Biochemist: The target is a muconolactone isomerase domain-containing protein from a Myxococcales bacterium: MRFLVISRQKPGLNDTQKQGLYQAVTAFHTNPGAVKVEADYALADRSGSYSVVDVPDRATLDAKMAAFAPFVTTEVLEVMPAAQG

The starting antibody Fv, numbered sequentially along each chain, is: VH: DVQLQESGPSLVKPSQTLSLTCSVTGDSISSRHLSWIRKFPGNRLEYMGYVFYFGLTFYNPSLKSRISITRDTSKNQYYLDLNSVTTEDTATYYCANLFGFYWGQGTLVTVSA VL: DIVLTQSPATLSVTPGNSVSLSCRASQSVGDYLHWYQQKSHESPRLLIKATNQRASGIPSRFSGSGSGTDFTLSINSVETEDFGMYFCQQNFPSNPTFGGGTKLEIK

This is the structural model for those sequences.
């Protein structure tokens, strides 16, 4: 299943929260499991990102994204290649 | 293929600011985060810090307020500034993606009078 | 910071023999222990991620094992291209740190 994941950094993160975000990013990138990142775009103003991921199911994505929840807000939209739509 | 390339001066005088650029080509995924790592004479590696895709940074406490890591996502470039350098900052500097899974070529920076 | 202690500092081996390199962490890093090879005049190359997962393109003679605080990189039937420096790295739960390295050299 393909999802568009829209992430925005929460305002006002302190040093402890930054450490936690660093740890969440580290854990994801060193062991992403079944999440395959097909595209990843940072917003030009650095306020967030847009990612396209391929995963077995929504629950797998939610489990991997749970570690980011204290630091970012996310919106998840199921998507498909535009040539089919 | 992801390619990382460091650029900047090879010689810096004590008390000046060391400024390096990392250019990334081949994959926009690599712009999510970028690390700076240095290798001292004698083969000791030190993780200097990291910038995440929305500007959040994390610095090795040993570098305290001397370090700044920034980026320009439109140029796919990352920057390292290390101020108040001493001869002990002489090292080969690498930019790396995915916390060291992909490394640049490295650039030797010598700090001497 | 988590200290990674690699031993031995230098390991001399005749090609064709097998070796094991040790990495000890001052506190548990779970399975977030990675191994890198650095040959002369080259950048480090990832060999093993997450204790025992070979990186893409790494020969099967390289393997990793361990957990928590004690980790091993094994090289079966060392080839001449394998000589160089080997570093372990942890990147969770704290600041990333590297071990001091093991030099693998021809006997």
């Amino acid at each position: 299943m393909r999802f568009l994941v829209i992430s925005r950094q929460k305002p006002g993160l302190n040093d402890t929260q930054k450490q936690g975000l660093y740890q969440a990013v580290t854990a994801f990138h060193t062991n992403p499991g079944a999440v395959k990142v097909e595209a990843d775009y940072a917003l030009a103003d650095r306020s967030g990102s847009y990612s396209v991921v391929d995963v077995p199911d929504r629950a797998t994505l939610d489990a991997k994204m749970a570690a980011f929840a204290p630091f970012v807000t996310t919106e998840v939209l199921e998507v498909m290649p535009a040539a089919q739509g | 293929d992801v390619q990382l390339q460091e650029s900047g001066p090879s010689l810096v005088k004590p008390s000046q600011t060391l400024s390096l650029t990392c250019s990334v080509t081949g994959d926009s995924i690599s712009s999510r985060h970028l690390s700076w790592i240095r290798k001292f004479p004698g083969n000791r590696l030190e993780y200097m810090g990291y910038v995440f895709y929305f500007g959040l940074t994390f610095y090795n406490p040993s570098l305290k307020s001397r370090i700044s890591i920034t980026r320009d996502t439109s140029k796919n470039q990352y920057y390292l500034d290390l101020n108040s350098v001493t001869t002990e900052d002489t090292a080969t500097y690498y930019c790396a993606n995915l916390f060291g899974f992909y490394w640049g070529q490295g650039t030797l920076v010598t700090v001497s009078a | 910071d988590i200290v990674l202690t690699q031993s031995p500092a230098t390991l001399s081996v005749t090609p064709g023999n097998s070796v094991s390199l040790s990495c000890r962490a001052s506190q548990s890093v779970g399975d977030y222990l990675h191994w890198y090879q650095q040959k002369s005049h080259e950048s480090p190359r990832l060999l093993i991620k997450a204790t025992n997962q070979r990186a893409s393109g790494i020969p099967s003679r390289f393997s990793g094992s361990g957990s928590g605080t004690d980790f091993t990189l094994s090289i079966n039937s060392v080839e001449t291209e394998d000589f160089g420096m080997y570093f372990c790295q942890q990147n969770f739960p704290s600041n990333p740190t590297f071990g001091g390295g093991t030099k693998l050299e021809i006997k």

How does it sit?

Structural biologist: No experiment lies behind this: every structure and affinity here is a prediction. The Fv covers a target helix running through Tyr22, Val25, Thr26 and His29, using VH His33, Phe52 and Phe99 and VL CDR-L1 and CDR-L3. VH Tyr53 and Phe54 reach the neighbouring strands, and VH Arg32 forms a salt bridge with target Asp40.

Biochemist: What does the first step, VH F52L + VL S94W + VL P96G, do?

Structural biologist: Predicted affinity is much lower. VH Phe52 lies against target Leu21 and Val25 in the parent sequence, and VL Pro96 against Tyr22. Losing both rings may undermine that packing, but the variant has no reliable pose to check.

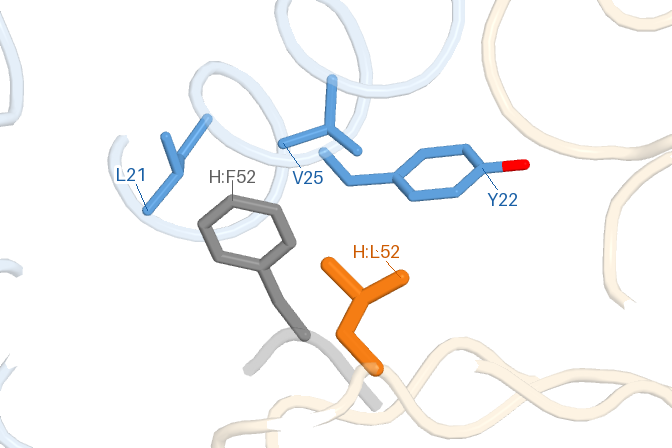
VH F52L near target Leu21, Tyr22 and Val25, with the old side chain gray, the new one orange and the target's residues blue. Throughout, dashed lines are the polar contacts of just the one model drawn; a bond that most other predictions lack is treated as absent in the text.

Biochemist: And VH L56F + VL P93I + VL S94F?

Structural biologist: Predicted affinity is higher, making this the parent sequence. VL Phe94 packs against target Tyr22 and makes a backbone hydrogen bond with Gln19, both of which serine only grazes. VH Phe56 keeps Leu21 and trades Leu13 and Lys18 for Gln9, while VL Ile93 loses proline's hydrogen bond to Gln23. Better helix coverage may help, though no mutation is isolated.

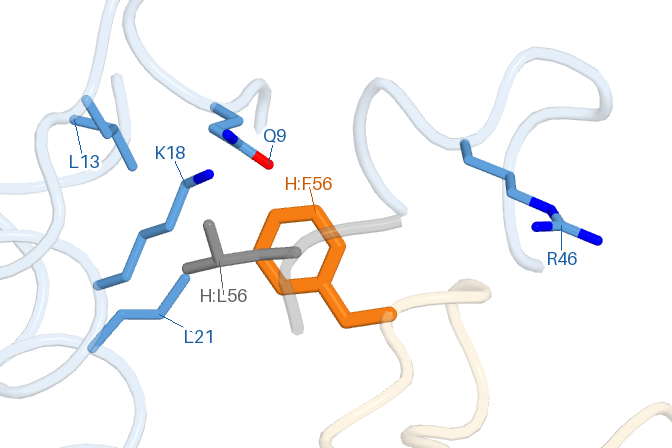
VH L56F with target Gln9, Leu13, Lys18, Leu21 and Arg46.

Biochemist: What about VH F54E + VH F99I + VL N91Y?

Structural biologist: Predicted affinity drops sharply, and no dependable pose emerges. VH Phe54 has little contact to lose by now. However, VH Phe99 normally covers target Thr26 and His29, and VL Asn91 sits against Thr26 with a backbone hydrogen bond to Tyr22, so reshaping both could spoil the helix fit.

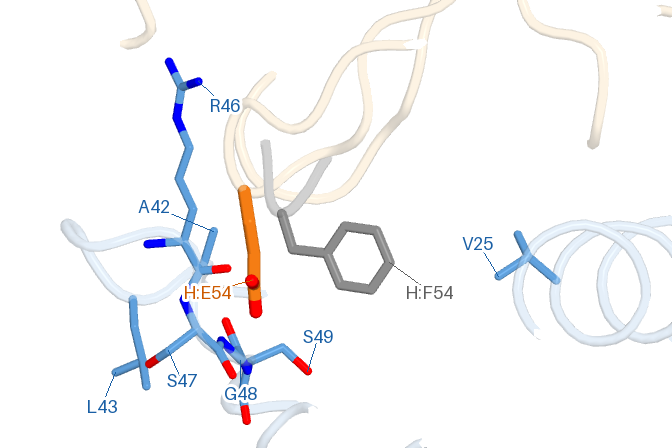
VH F54E, laid onto the parent's pose, near target Ala42, Arg46, Gly48 and Ser49.

Biochemist: How does VH Y50G + VH F101Y + VL F92L fare?

Structural biologist: Predicted affinity is about unchanged, so the parent sequence stays. VH 50 lets go of target Tyr22, and VH 101 loses a faint touch on His29. VL Leu92 retains the hydrogen bond to Gln23, which involves backbone and evidently needs no aromatic ring.

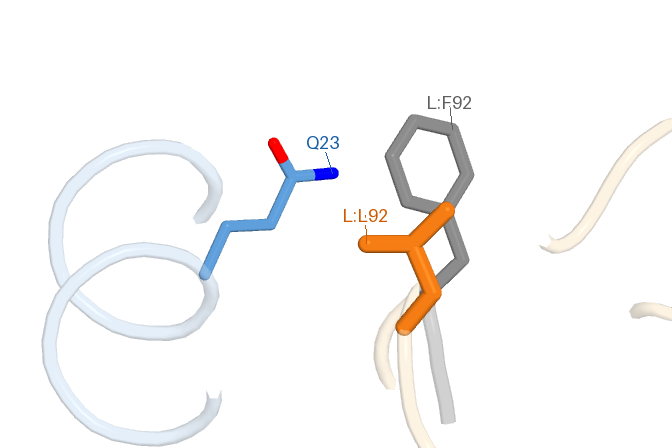
VL F92L beside target Gln23.

Biochemist: Next is VH R32M + VH F52P + VH F99H.

Structural biologist: That gives lower predicted affinity, with a shifted pose. Neutral VH Met32 cannot keep the salt bridge to target Asp40. VH Pro52 still touches Val25, but the more polar His99 leaves Thr26 and His29 for Thr30. New VH Tyr53 contacts with His29 and Val37 apparently fail to compensate.

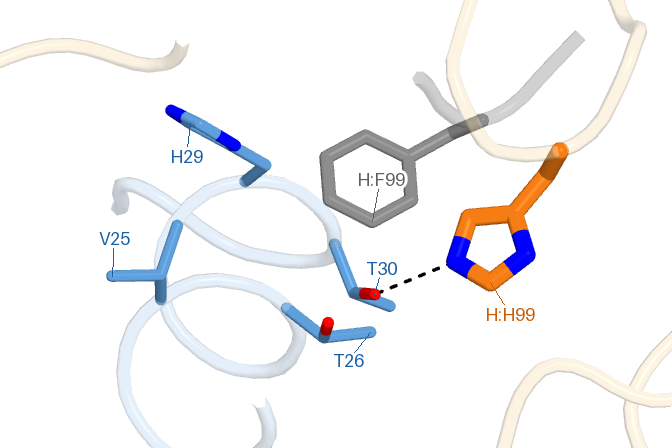
VH F99H with target Val25, Thr26, His29 and Thr30.

Biochemist: What happens with VL Y32V + VL F92M?

Structural biologist: Predicted affinity falls. VL Tyr32 spreads across target Thr26, Ala27 and Thr30, whereas the short valine only brushes the threonines. VL Met92 rests on Gln23 without the backbone hydrogen bond. Either loss could weaken the hold on the helix.

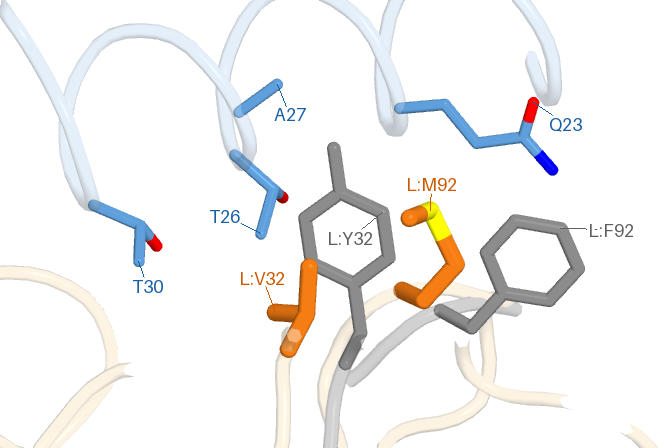
VL F92M and Y32V with target Gln23, Thr26, Ala27 and Thr30.

Biochemist: And VH I29F + VH Y53W + VL N91D?

Structural biologist: Predicted affinity is far lower, with no trustworthy pose. In the parent sequence, VH Ile29 meets target Val37, and VH Tyr53 meets Asp40 and Ser49. Larger rings may crowd those strands, and VL Asp91 may bring an unpaired charge against the helix.

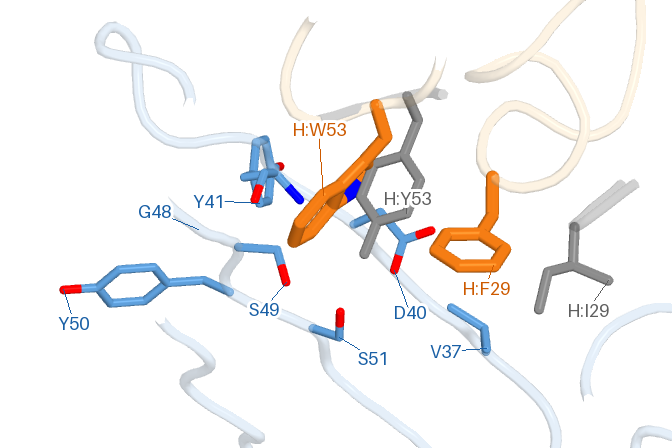
VH Y53W and I29F, laid onto the parent's pose, near target Val37, Asp40 and Ser49.

Biochemist: What of VH Y53S + VL N91F?

Structural biologist: The result is much lower predicted affinity and another unresolved pose. Serine gives up the ring that VH 53 lays against target Asp40 and Ser49, while phenylalanine replaces the small polar VL Asn91 beside Thr26. A gap or crowding could be responsible.

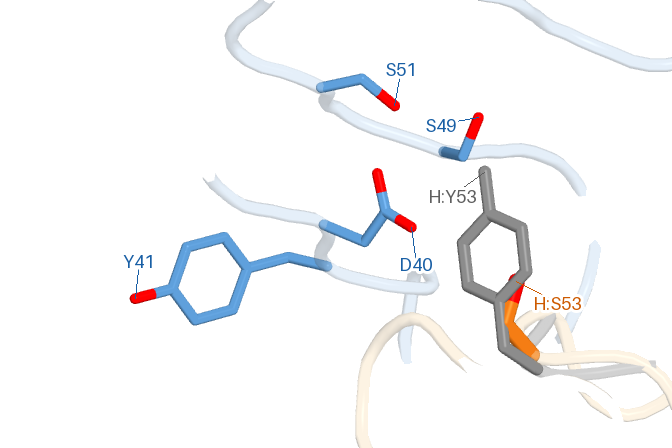
VH Y53S, laid onto the parent's pose, near target Asp40, Tyr41, Ser49 and Ser51.

Biochemist: Where does VH R32L + VL F94S + VL P96I lead?

Structural biologist: To lower predicted affinity. VL Ser94 still engages target Gln19 and Tyr22, and VL 96 remains marginal. But the Asp40 salt bridge goes, the pose moves, VH His33 loses target His29, and VH Arg71 approaches the similarly charged Arg46. Together these may explain the decline.

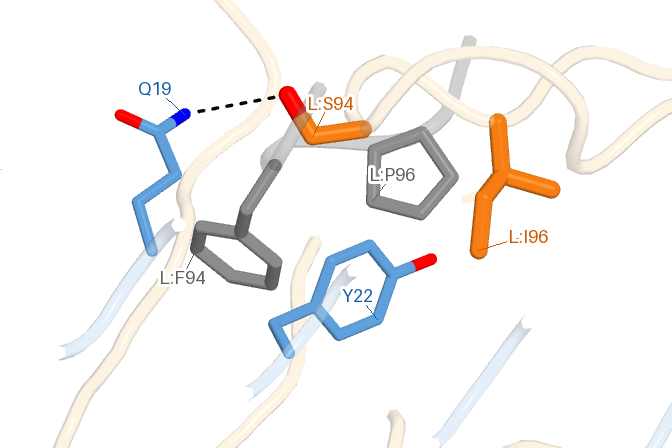
VL F94S and P96I with target Gln19 and Tyr22.

Biochemist: And VH R32L + VH H33Y + VH F54L?

Structural biologist: Predicted affinity is much higher, and this becomes the parent sequence. In a shifted pose, VH Leu54 fits against target Gln9, Arg46, Gly48 and Ser49, with a backbone hydrogen bond to Arg46, where phenylalanine hardly engages. VH Tyr33 gives up a hydrogen bond to His29 but covers both it and Val25, and VH Tyr53 moves onto Leu21 and Val25. The salt bridge again disappears, so it looks dispensable here, perhaps because of the added packing.

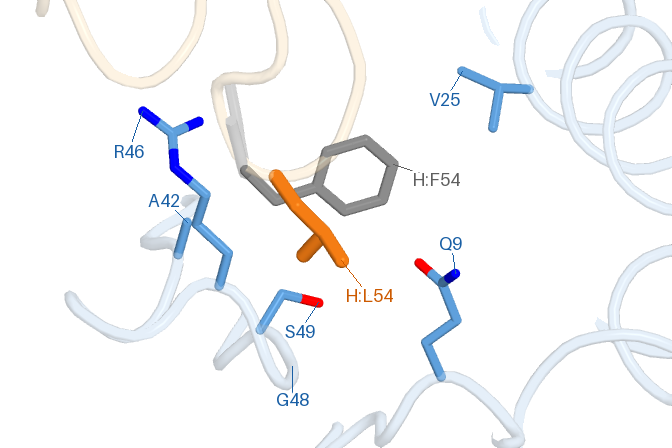
VH F54L with target Gln9, Arg46, Gly48 and Ser49.

Biochemist: What does VH F52R + VL P96I do?

Structural biologist: It leaves predicted affinity much lower. VH Phe52 packs against target Tyr22 and Val25, while arginine finds no stable contact, and VH Tyr53 slips off Leu21 and Val25. A charge probably suits this hydrophobic patch poorly. VL 96 just skims Tyr22 either way.

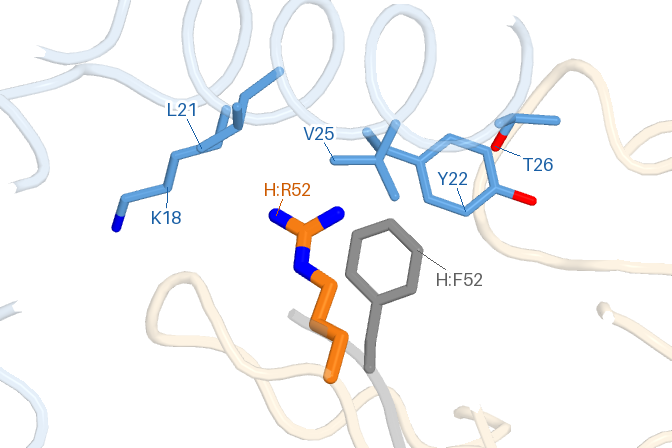
VH F52R near target Leu21, Tyr22 and Val25.

Biochemist: How about VH Y50S + VH L54V + VH F99H?

Structural biologist: Predicted affinity goes down steeply, and the pose changes. VH Val54 leaves target Arg46, Gly48 and Ser49 for Ser7 and Val72, staying on Gln9. VH His99 abandons Thr26 and His29 for Tyr22, and VH 50 loses a weak Tyr22 contact. The new contacts seem poor substitutes.

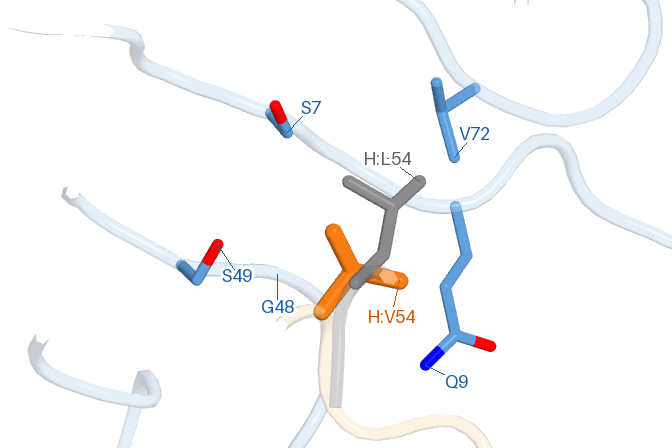
VH L54V, with the old binder laid onto the new pose, near target Ser7, Gln9, Gly48, Ser49 and Val72.

Biochemist: And VH Y33Q + VL N91L + VL I93M?

Structural biologist: Here predicted affinity is far lower. VH Gln33 loses target Val25 and scarcely reaches His29, suggesting that a broad ring serves better. VL Leu91 keeps the backbone hydrogen bond to Tyr22 but loses Thr26, and VH Leu54 releases Arg46. VL Met93 gains contacts with Gln19 and Tyr22, apparently not enough.

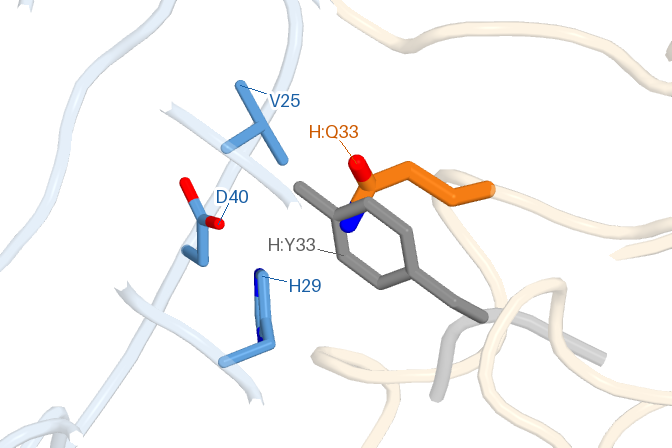
VH Y33Q with target Val25, His29 and Asp40.

Biochemist: What comes of VH S31K + VL F94S?

Structural biologist: Higher predicted affinity, and a new parent sequence. VH Ser31 has no lasting contact, but lysine stretches along target Val37 through Asp40 and hydrogen bonds to the Val37 backbone. Its charge plausibly suits the acidic Glu38 and Asp40, although no salt bridge appears. VL Ser94 also packs against Tyr22, which phenylalanine only brushes in this pose, so the credit may be shared.

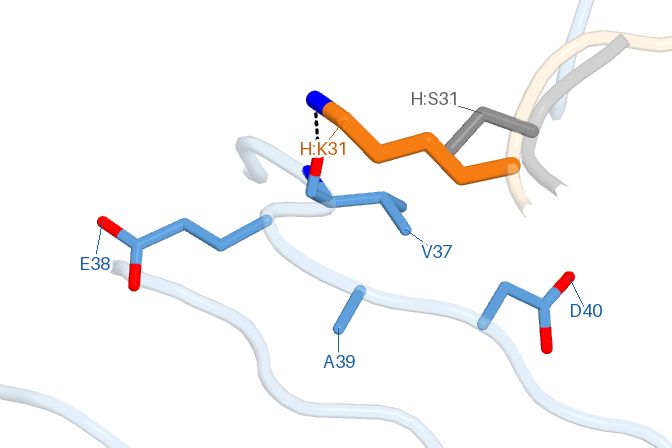
VH S31K with target Val37, Glu38, Ala39 and Asp40.

Biochemist: And VH F52I + VH Y53H?

Structural biologist: Predicted affinity is much lower. VH Ile52 loses target Tyr22 and Val25. VH His53 leaves Leu21 and Val25 to hydrogen bond with Asp40 and Ser49, and VH Leu54 and Phe56 stop packing against Arg46. Those polar gains seemingly cannot replace the hydrophobic packing.

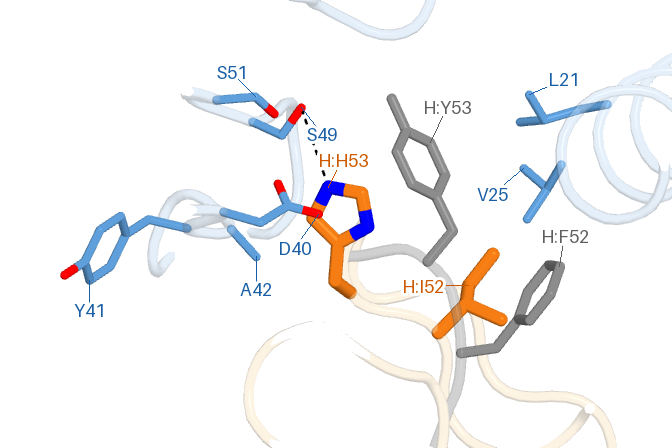
VH Y53H and F52I with target Leu21, Val25, Asp40 and Ser49.

Biochemist: Which design is best overall?

Structural biologist: The parent sequence from the VH S31K + VL F94S step: VH: DVQLQESGPSLVKPSQTLSLTCSVTGDSISKLYLSWIRKFPGNRLEYMGYVFYLGFTFYNPSLKSRISITRDTSKNQYYLDLNSVTTEDTATYYCANLFGFYWGQGTLVTVSA VL: DIVLTQSPATLSVTPGNSVSLSCRASQSVGDYLHWYQQKSHESPRLLIKATNQRASGIPSRFSGSGSGTDFTLSINSVETEDFGMYFCQQNFISNPTFGGGTKLEIK

It carries VH S31K + R32L + H33Y + F54L + L56F and VL P93I, with VL 94 back to serine. Its modelled interface is confident, and its predicted affinity is much higher than at the start.

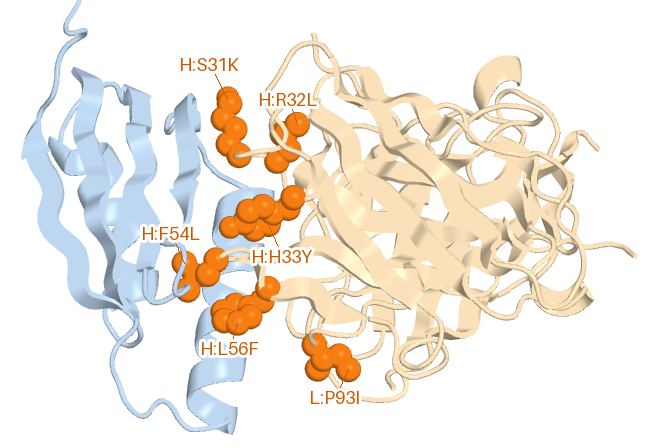
The final complex, with the target pale blue, the binder pale orange and side chains that differ from the start as orange spheres.

Biochemist: So what does this target want?

Structural biologist: The predictions favor aromatic cover for its helix: VH Tyr33, Phe52, Tyr53 and Phe99 over target Leu21, Tyr22, Val25, Thr26 and His29, with VL Tyr32 on Gln23 and Thr26. Backbone hydrogen bonds link VL 91 to 93 with target Gln19, Tyr22 and Gln23. Beside the helix, they favor leucine at VH 54 against target Arg46, Gly48 and Ser49, and a long, positive lysine at VH 31 along the acidic strand. The VH Arg32 salt bridge appears optional.

Since mutations always come in groups, individual preferences remain inferences. Still, the predictions argue against shrinking those aromatic residues, putting a charge at VH 52, or replacing VL Asn91 with something bulky or acidic.